The target is a STAS/SEC14 domain-containing protein from Cytophagales.

Target sequence: MLLASPTPLVDISYRPDLHIVVVRWLGVTTDEETRRVYRQLGALPEPLCRFWLLDARRRPSSSPAVTNWIFDVLAPQLAQRLGGPIYLSYLISPSHLAAAESFQQESNAAGGLRLPYRLNYASQEGDATEWLLQAQQTEAAGAAQSVADPLPAIS

Starting minibinder: MTEQEKRLEELMRIFLEPDYAPPTEEDAETLLIILGKMLFTYGVLTPEQEEAAKAFFRFIAKARQ

Predicted starting complex, target first:
């Protein structure tokens, strides 16, 4: 299902069969355009979705200011409103992957952080997607057994 | 120099320089967040940042024994 996008340089869609929002960068976006994309993702009236696949294979480097805003401002606000962390699975080119994938996999395995977001990097779309599906399954299993979840589910 | 850059510089010293200061769980969490942001922004870490990440992962592994 195609969703509204604030720029022709980025396609936004929703996979209702997977409950995943898919964001595809088609070219270079400015900081302002990038902020508008992320605001649009956070402002989608429906579907309410915390599981994002972000195809950034054609995206240039982000600025530090946009990075800080995404993870220090936007993600905490969305996690509180949507009732859980935002999962960002980035699809990136293989040339950029080696250090990124290893670092983030070990960081996720460290597991004790209750961040308002979780990050993943992959070079193949199937792997990026599977990470999001596994995150959904893990949350479903955790909700069935956990009574100490500090972020109550909000529909 | 931004406040985040100052924080990263201090955390790098904590994890890379023996006897500078004992790392805390908050220090480890903050280092992870900031290094994750550097990786997100630039797609790579500097060699010094990679060394700090390795020290962090050793710290976490030891804490979980």
């Amino acid at each position: 299902m195609l969703l509204a996008s604030p720029t022709p340089l980025v396609d936004i869609s929703y996979r209702p069969d997977l409950h995943i929002v898919v964001v595809r960068w088609l070219g270079v976006t400015t900081d302002e355009e990038t902020r508008r994309v992320y605001r649009q993702l956070g402002a989608l009236p429906e579907p309410l979705c915390r599981f994002w696949l972000l195809d950034a294979r054609r995206r240039p480097s982000s600025s530090p200011a946009v990075t800080n805003w995404i993870f220090d401002v936007l993600a905490p606000q969305l996690a509180q409103r949507l009732g859980g962390p935002i999962y960002l699975s980035y699809l990136i080119s293989p040339s950029h992957l080696a250090a990124a994938e290893s670092f983030q996999q070990e960081s996720n395995a460290a597991g004790g952080l209750r961040l308002p977001y979780r990050l993943n990097y992959a070079s193949q779309e199937g792997d990026a997607t599977e990470w999001l599906l596994q995150a959904q399954q893990t949350e479903a299993a955790g909700a069935a057994q956990s009574v100490a979840d500090p972020l109550p589910a909000i529909s | 120099m931004t406040e985040q850059e100052k924080r990263l510089e201090e955390l790098m010293r904590i994890f890379l320089e023996p006897d500078y200061a004992p790392p805390t769980e908050e220090d480890a969490e903050t280092l992870l967040i900031i290094l994750g942001k550097m990786l997100f922004t630039y797609g790579v870490l500097t060699p010094e940042q990679e060394e700090a990440a390795k020290a962090f992962f050793r710290f976490i592994a030891k804490a979980r024994q």

Everything that follows is computed rather than measured: the structures are predictions, and each outcome reflects how the predicting model judges a variant's interface.

## Variant 1

We begin with three binder edits: glutamine 4 to glutamate, leucine 32 to alanine and isoleucine 33 to arginine. Gln4, in helix 1, hydrogen-bonds to target Asn68. In helix 2, Leu32 rests against target Phe103 and Leu113, and Ile33 against target Leu115.

The prediction comes out about level, so the starting design stays as our incumbent, the best so far. Arg33 forms a salt bridge with target Asp72, but Glu4 puts a like charge near that aspartate, and Ala32 only grazes the leucine's partners. Gains and losses may cancel.

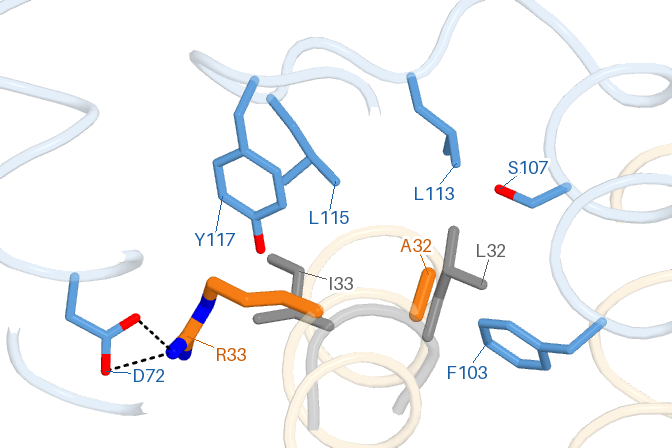
Leucine 32 to alanine and isoleucine 33 to arginine, with old side chains gray, new ones orange, and target residues, including Asp72, Phe103 and Leu113, blue. Only one of the repeated predictions is pictured each time, with dashes for its possible hydrogen bonds; the text follows the consensus of the predictions, so the two can differ.

## Variant 2

Within helix 2, take glutamate 29 to proline, leucine 35 to alanine and leucine 39 to methionine. Glu29 lies against target Leu113, both leucines meet target Phe103, and Leu39 also reaches target Ala100.

This comes out far behind in the prediction. The model cannot place the binder reliably, leaving no new contacts to read. Proline may disturb the helix, and the other edits may weaken its hydrophobic face.

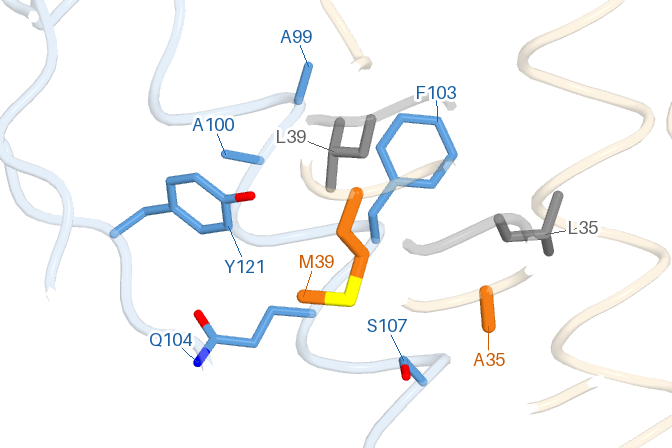
Leucine 39 to methionine and leucine 35 to alanine, beside target Ala100 and Phe103.

## Variant 3

Now consider leucine 39 to tyrosine, tyrosine 42 to threonine and, in helix 3, glutamate 50 to valine. Leu39 sits on target Ala100 and Phe103, whereas Tyr42 only brushes target Ser61 and Pro64, and Glu50 target Ala99.

The prediction puts the variant far behind, with no dependable binding arrangement. Tyrosine may be too bulky and polar for position 39, though that edit isn't isolated.

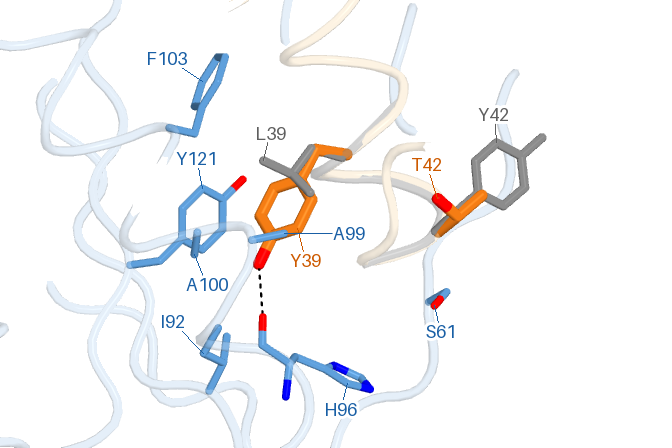
Leucine 39 to tyrosine and tyrosine 42 to threonine, with target Ser61, Ala100 and Phe103.

## Variant 4

Glutamine 4 to glutamate returns, with leucine 32 to valine and glycine 36 to alanine. Gln4 bonds to target Asn68, Leu32 contacts target Phe103 and Leu113, and Gly36, in helix 2, skims target Phe103 and Tyr121.

The result falls far behind in the prediction, and the binder's placement is uncertain. Glu4 was tolerated in variant 1, so suspicion falls on helix 2, where valine's branched side chain could fit awkwardly.

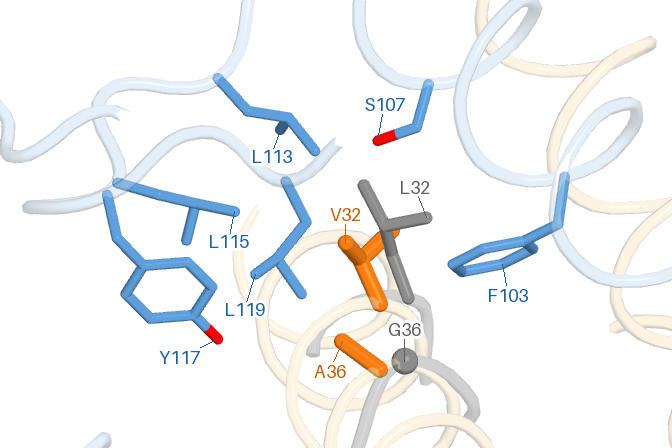
Leucine 32 to valine and glycine 36 to alanine, near target Phe103, Ser107 and Leu113.

## Variant 5

Here we have glycine 36 to lysine, leucine 39 to tryptophan and phenylalanine 57 to glutamine. The old residues all border target Phe103, and Phe57, in helix 3, also leans on target Glu106.

In the prediction this lands far behind, without a convincing complex. Bigger side chains on helix 2 may crowd the target, while glutamine gives up an aromatic contact.

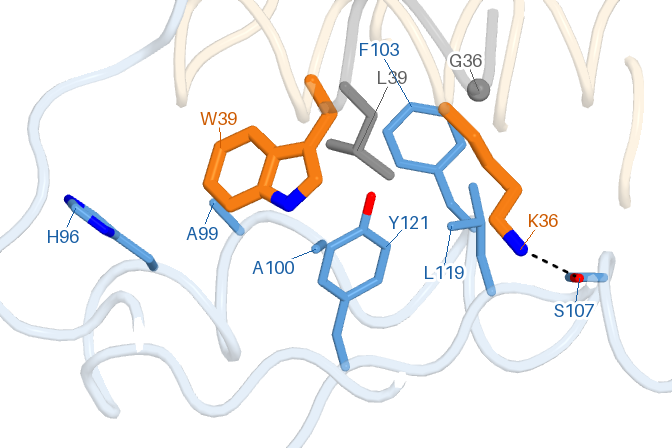
Leucine 39 to tryptophan and glycine 36 to lysine, with target Ala100, Phe103 and Tyr121.

## Variant 6

Next come glutamate 29 to lysine, leucine 32 to tyrosine and glutamate 50 to aspartate. Glu29 and Leu32 share target Leu113, Leu32 also meets target Phe103, and Glu50 just reaches target Ala99.

The variant comes out behind in the prediction. Yet Tyr32 spreads across target Phe103, Ala110, Leu113 and Leu115 and hydrogen-bonds to the target's Leu119 backbone. Lys29 adds target Leu115, and Asp50 bonds to target Ser102. Meanwhile, binder Ala53 loses target Phe103, and binder Arg64 its bond to target Ala110. Perhaps the large ring displaces helix 3.

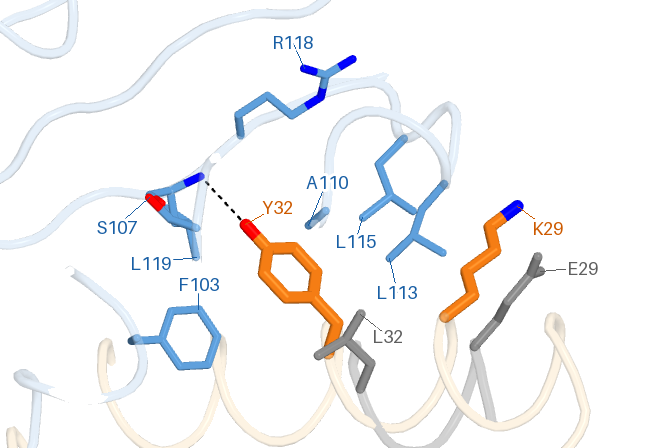
Leucine 32 to tyrosine and glutamate 29 to lysine, among target Phe103, Leu113, Leu115 and Leu119.

## Variant 7

This variant combines glutamate 29 to arginine, leucine 39 to alanine and leucine 45 to valine. Glu29 touches target Leu113, Leu39 covers target Ala100 and Phe103, and Leu45, in a loop, grazes that same ring.

It ends up far behind in the prediction, with no settled position on the target. Alanine may leave a gap where Leu39 fits; since larger replacements also accompanied losses, shape seems to matter here.

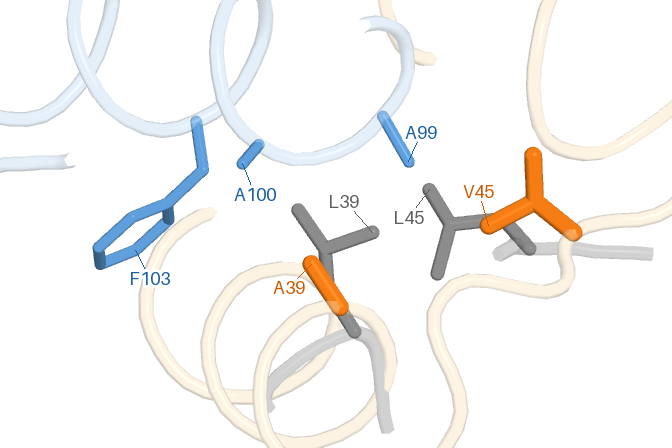
Leucine 39 to alanine and leucine 45 to valine, beside target Ala99, Ala100 and Phe103.

## Variant 8

Now take threonine 30 to glutamate, leucine 32 to glycine and phenylalanine 56 to alanine. Leu32 lies on target Phe103 and Leu113. Neither Thr30, in helix 2, nor Phe56, in helix 3, keeps in contact with the target.

The prediction puts this far ahead, and all three edits enter the new incumbent. Glu30 and Ala56 make no lasting target contact, and Gly32 very little. But binder Phe57 now reaches target Ala110 and Leu113, and binder Lys54 meets target Glu106, although binder Leu35 eases off target Phe103. Removing bulk may let helix 3 settle closer, but we can't credit any single edit.

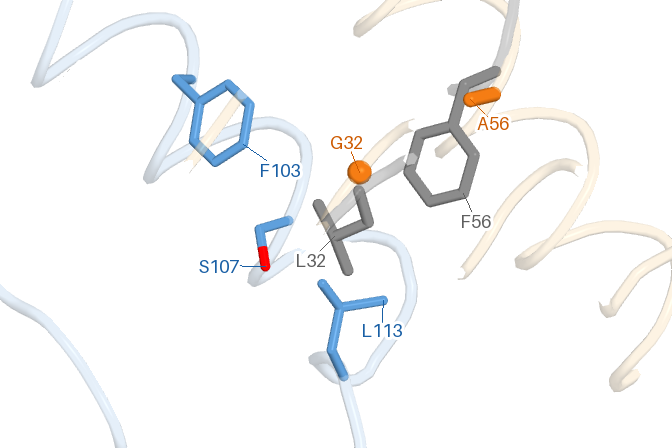
Leucine 32 to glycine and phenylalanine 56 to alanine, with target Phe103, Ser107 and Leu113.

## Variant 9

On that incumbent come phenylalanine 40 to methionine, isoleucine 60 to tryptophan and alanine 61 to isoleucine. Phe40, in helix 2, nestles among target Thr67, Ile70, Phe71 and Tyr90. Ile60 and Ala61, in helix 3, rest on target Ala110.

This trails far behind in the prediction, and no reliable complex emerges. Methionine may fill the aromatic pocket poorly, and added bulk could push helix 3 away.

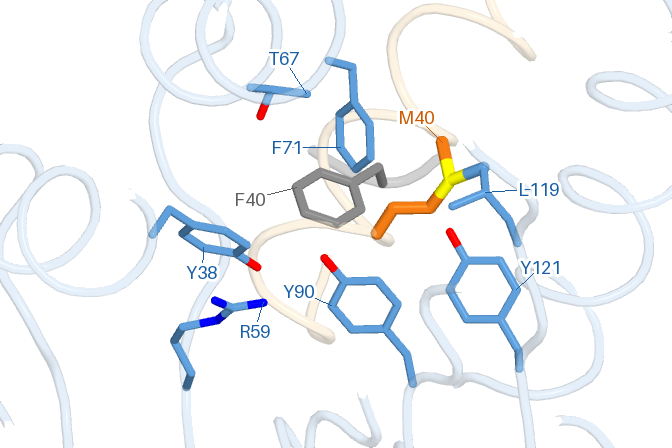
Phenylalanine 40 to methionine, among target Thr67, Phe71 and Tyr90.

## Variant 10

In helix 3 we have lysine 54 to arginine, phenylalanine 57 to alanine and arginine 58 to threonine. Lys54 touches target Glu106, and Arg58 forms a salt bridge with it. Phe57 spans target Phe103, Glu106, Ser107, Ala110 and Leu113.

The variant comes out far behind in the prediction. Arg54 bonds to target Ser102, Ala57 meets target Gln105, and Thr58 has no steady partner, while binder Ala61 and Arg64 lose contacts to target Ala110 and Gly112, respectively. Without the ring and the salt bridge, the helix apparently shifts.

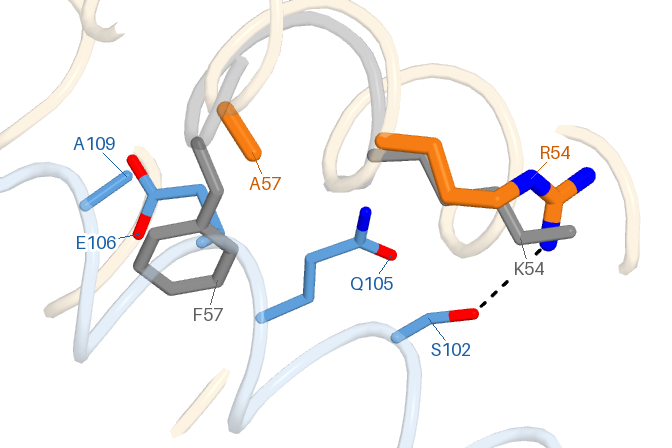
Phenylalanine 57 to alanine and lysine 54 to arginine, with the old binder laid onto the new pose near target Ser102, Gln105 and Glu106.

## Variant 11

Consider glycine 36 to serine, tyrosine 42 to arginine and isoleucine 60 to leucine. Gly36 skims target Phe103, Tyr42 brushes target Ser61 and Pro64, and Ile60 sits against target Ala110.

The prediction is roughly a tie, and the incumbent stays. Ser36 and binder Leu35 press on target Phe103, and binder Glu29 picks up target Arg114. However, Arg42 finds no lasting partner and Leu60 loosens from target Ala110. These shifts may balance, and position 36 seems to have room for a small side chain.

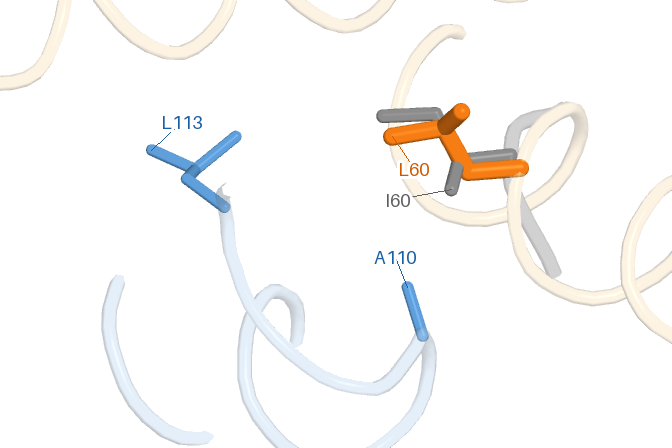
Isoleucine 60 to leucine, beside target Ala110 and Leu113.

## Variant 12

The edits here are lysine 37 to valine, phenylalanine 40 to tyrosine and phenylalanine 57 to histidine. Lys37, in helix 2, lies along target Thr67 and Phe71, hydrogen-bonds to target Asn68 and pairs with target Asp72. Phe40 occupies the pocket by target Tyr90, and Phe57 the patch around target Ser107.

Together they come out far behind in the prediction, with placement unresolved. Valine cannot make lysine's polar contacts, and the more polar rings may be costlier to bury.

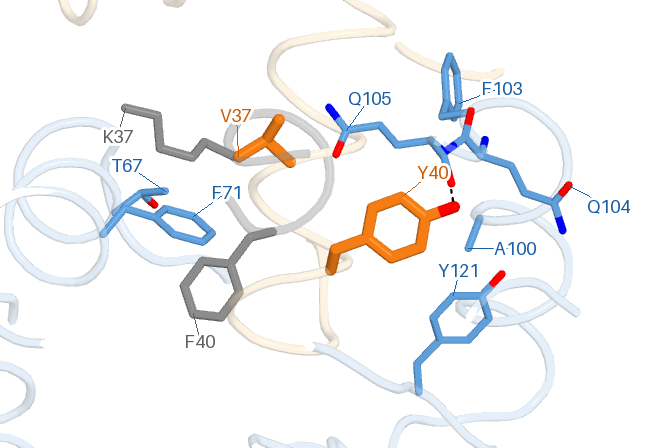
Phenylalanine 40 to tyrosine and lysine 37 to valine, with target Thr67, Phe71 and Tyr121.

## Variant 13

We move to threonine 41 to serine, phenylalanine 57 to lysine and alanine 61 to lysine. Thr41, in helix 2, contacts target Ser63 and Pro64 and hydrogen-bonds to target Thr67. Phe57 and Ala61 both meet target Ala110.

The prediction leaves this far behind and offers no trustworthy arrangement. Lysines probably suit that largely nonpolar patch poorly, while serine keeps threonine's hydroxyl but loses its methyl group.

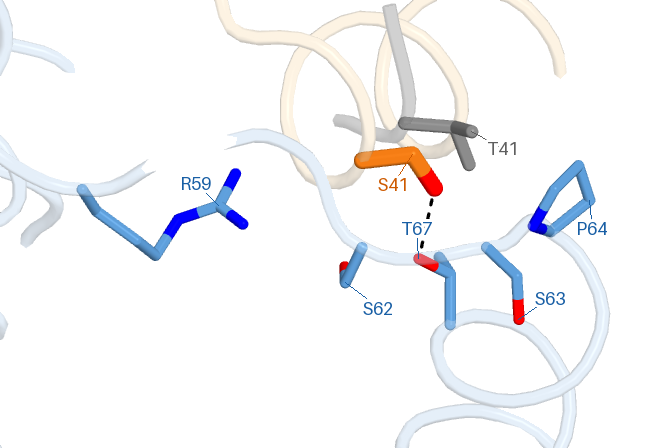
Threonine 41 to serine, near target Ser63, Pro64 and Thr67.

## Variant 14

Take glutamate 29 to valine, leucine 35 to tyrosine and arginine 64 to serine. Glu29 contacts target Leu113, and Leu35 grazes target Phe103. Arg64, late in helix 3, hydrogen-bonds to the target backbone at Ala110 and Gly112.

This drops far behind in the prediction, with the docking uncertain. Serine is probably too short for those backbone bonds, and tyrosine may crowd position 35.

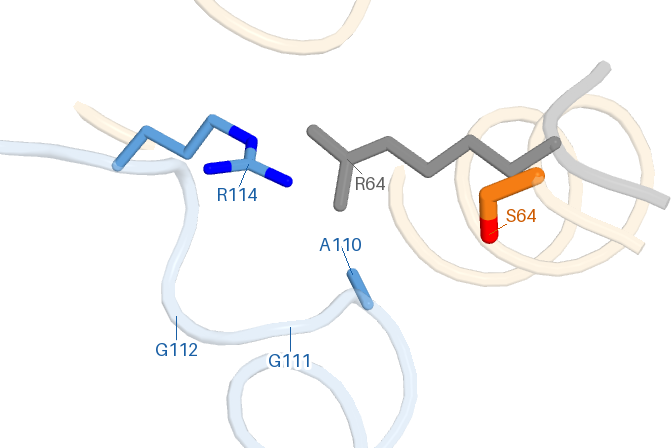
Arginine 64 to serine, beside target Ala110, Gly111 and Gly112.

## Variant 15

Arginine 64 to serine now accompanies phenylalanine 57 to threonine and arginine 58 to leucine. Arg64 holds the target's loop backbone, Phe57 stretches from target Phe103 to Leu113, and Arg58 pairs with target Glu106.

In the prediction, the variant finishes far behind. None of the new residues keeps a target contact, and binder Lys54 and Ala61 lose their packing too. Helix 3 seems to lose much of its grip, which extra contacts from helix 2 don't offset.

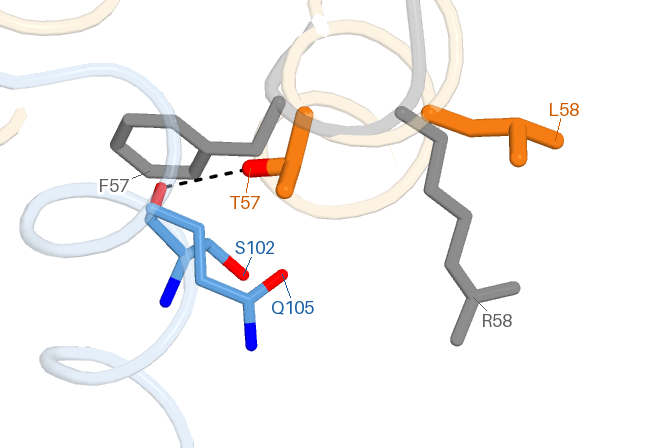
Phenylalanine 57 to threonine and arginine 58 to leucine, with the old binder laid onto the new pose near target Ser102 and Gln105.

## Variant 16

Next are glutamate 29 to isoleucine, glycine 32 to serine and glutamate 51 to lysine. Glu29 rests on target Leu113, Gly32 skims target Phe103 and Leu113, and Glu51, in helix 3, has no steady target partner.

This comes out ahead in the prediction and becomes the incumbent, with all three edits. Ile29 and Ser32 only graze the target, and Lys51 makes no lasting contact, so the contacts don't explain the gain. Serine might steady the helix better than glycine while staying small.

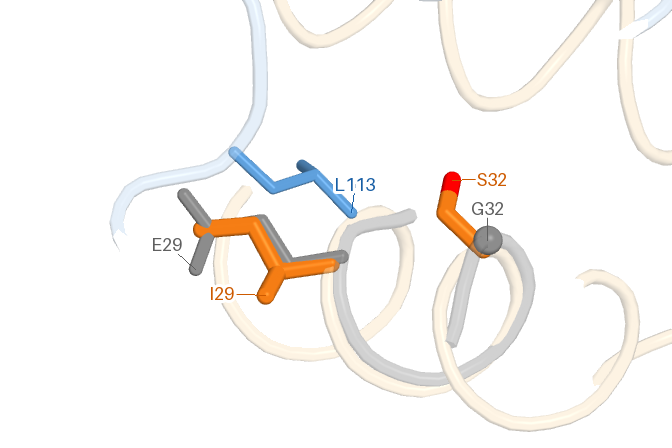
Glutamate 29 to isoleucine and glycine 32 to serine, beside target Leu113.

## Variant 17

Now consider lysine 37 to histidine, leucine 39 to methionine and alanine 61 to glutamine. Lys37 engages target Thr67, Asn68, Phe71 and Asp72. Leu39 covers target Ala99, Ala100 and Phe103, and Ala61 meets target Ala110.

The prediction places this far behind, without a credible binding position. Histidine, shorter and mostly neutral, probably forfeits the salt bridge, and the other edits may upset close packing.

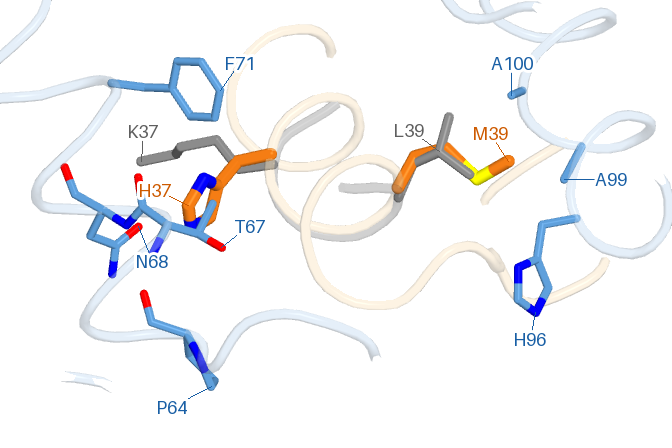
Leucine 39 to methionine and lysine 37 to histidine, with the variant laid onto the earlier design's pose near target Asn68, Phe71 and Ala100.

## What the predictions favor

The best design is variant 16, which inherits the edits of variant 8 and comes out far ahead of the start, with a confidently predicted interface.

Final sequence: MTEQEKRLEELMRIFLEPDYAPPTEEDAIELSIILGKMLFTYGVLTPEQEKAAKAAFRFIAKARQ

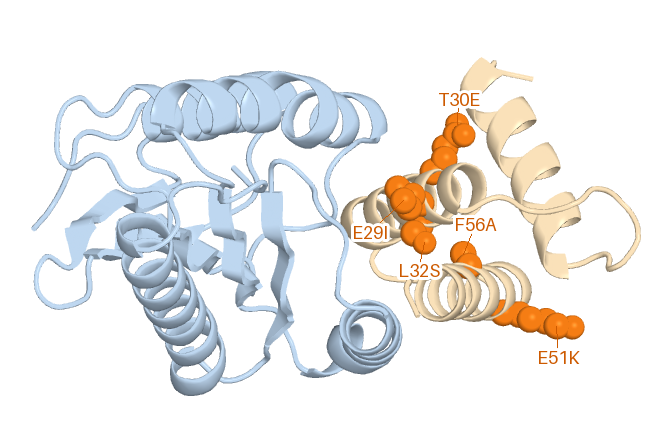
The whole final complex, with the target pale blue, the binder pale orange and the side chains that differ from the start as orange spheres.

The predictions favor a binder that meets this target mainly through two helices, though edits always came in groups, so each preference is an inference. On binder helix 2, they favor a long positive side chain at 37 for target Asn68 and Asp72, and leucine at 39 against target Ala100 and Phe103. Phenylalanine suits position 40, by target Phe71 and Tyr90, and threonine suits 41, by target Thr67.

On helix 3, they favor phenylalanine at 57, between target Phe103 and Leu113, and a small residue at 61 against target Ala110. Arginine suits 58, facing target Glu106, and 64, reaching the target's loop backbone.

They also favor leaving room, with glycine or serine at binder position 32 alongside alanine at 56. They lean against a bulky ring at 32, replacing Leu39 or Phe40, and small or polar residues at 57. A side chain that adds contacts of its own, as binder Tyr32 does, need not improve predicted binding when other parts of the binder lose theirs.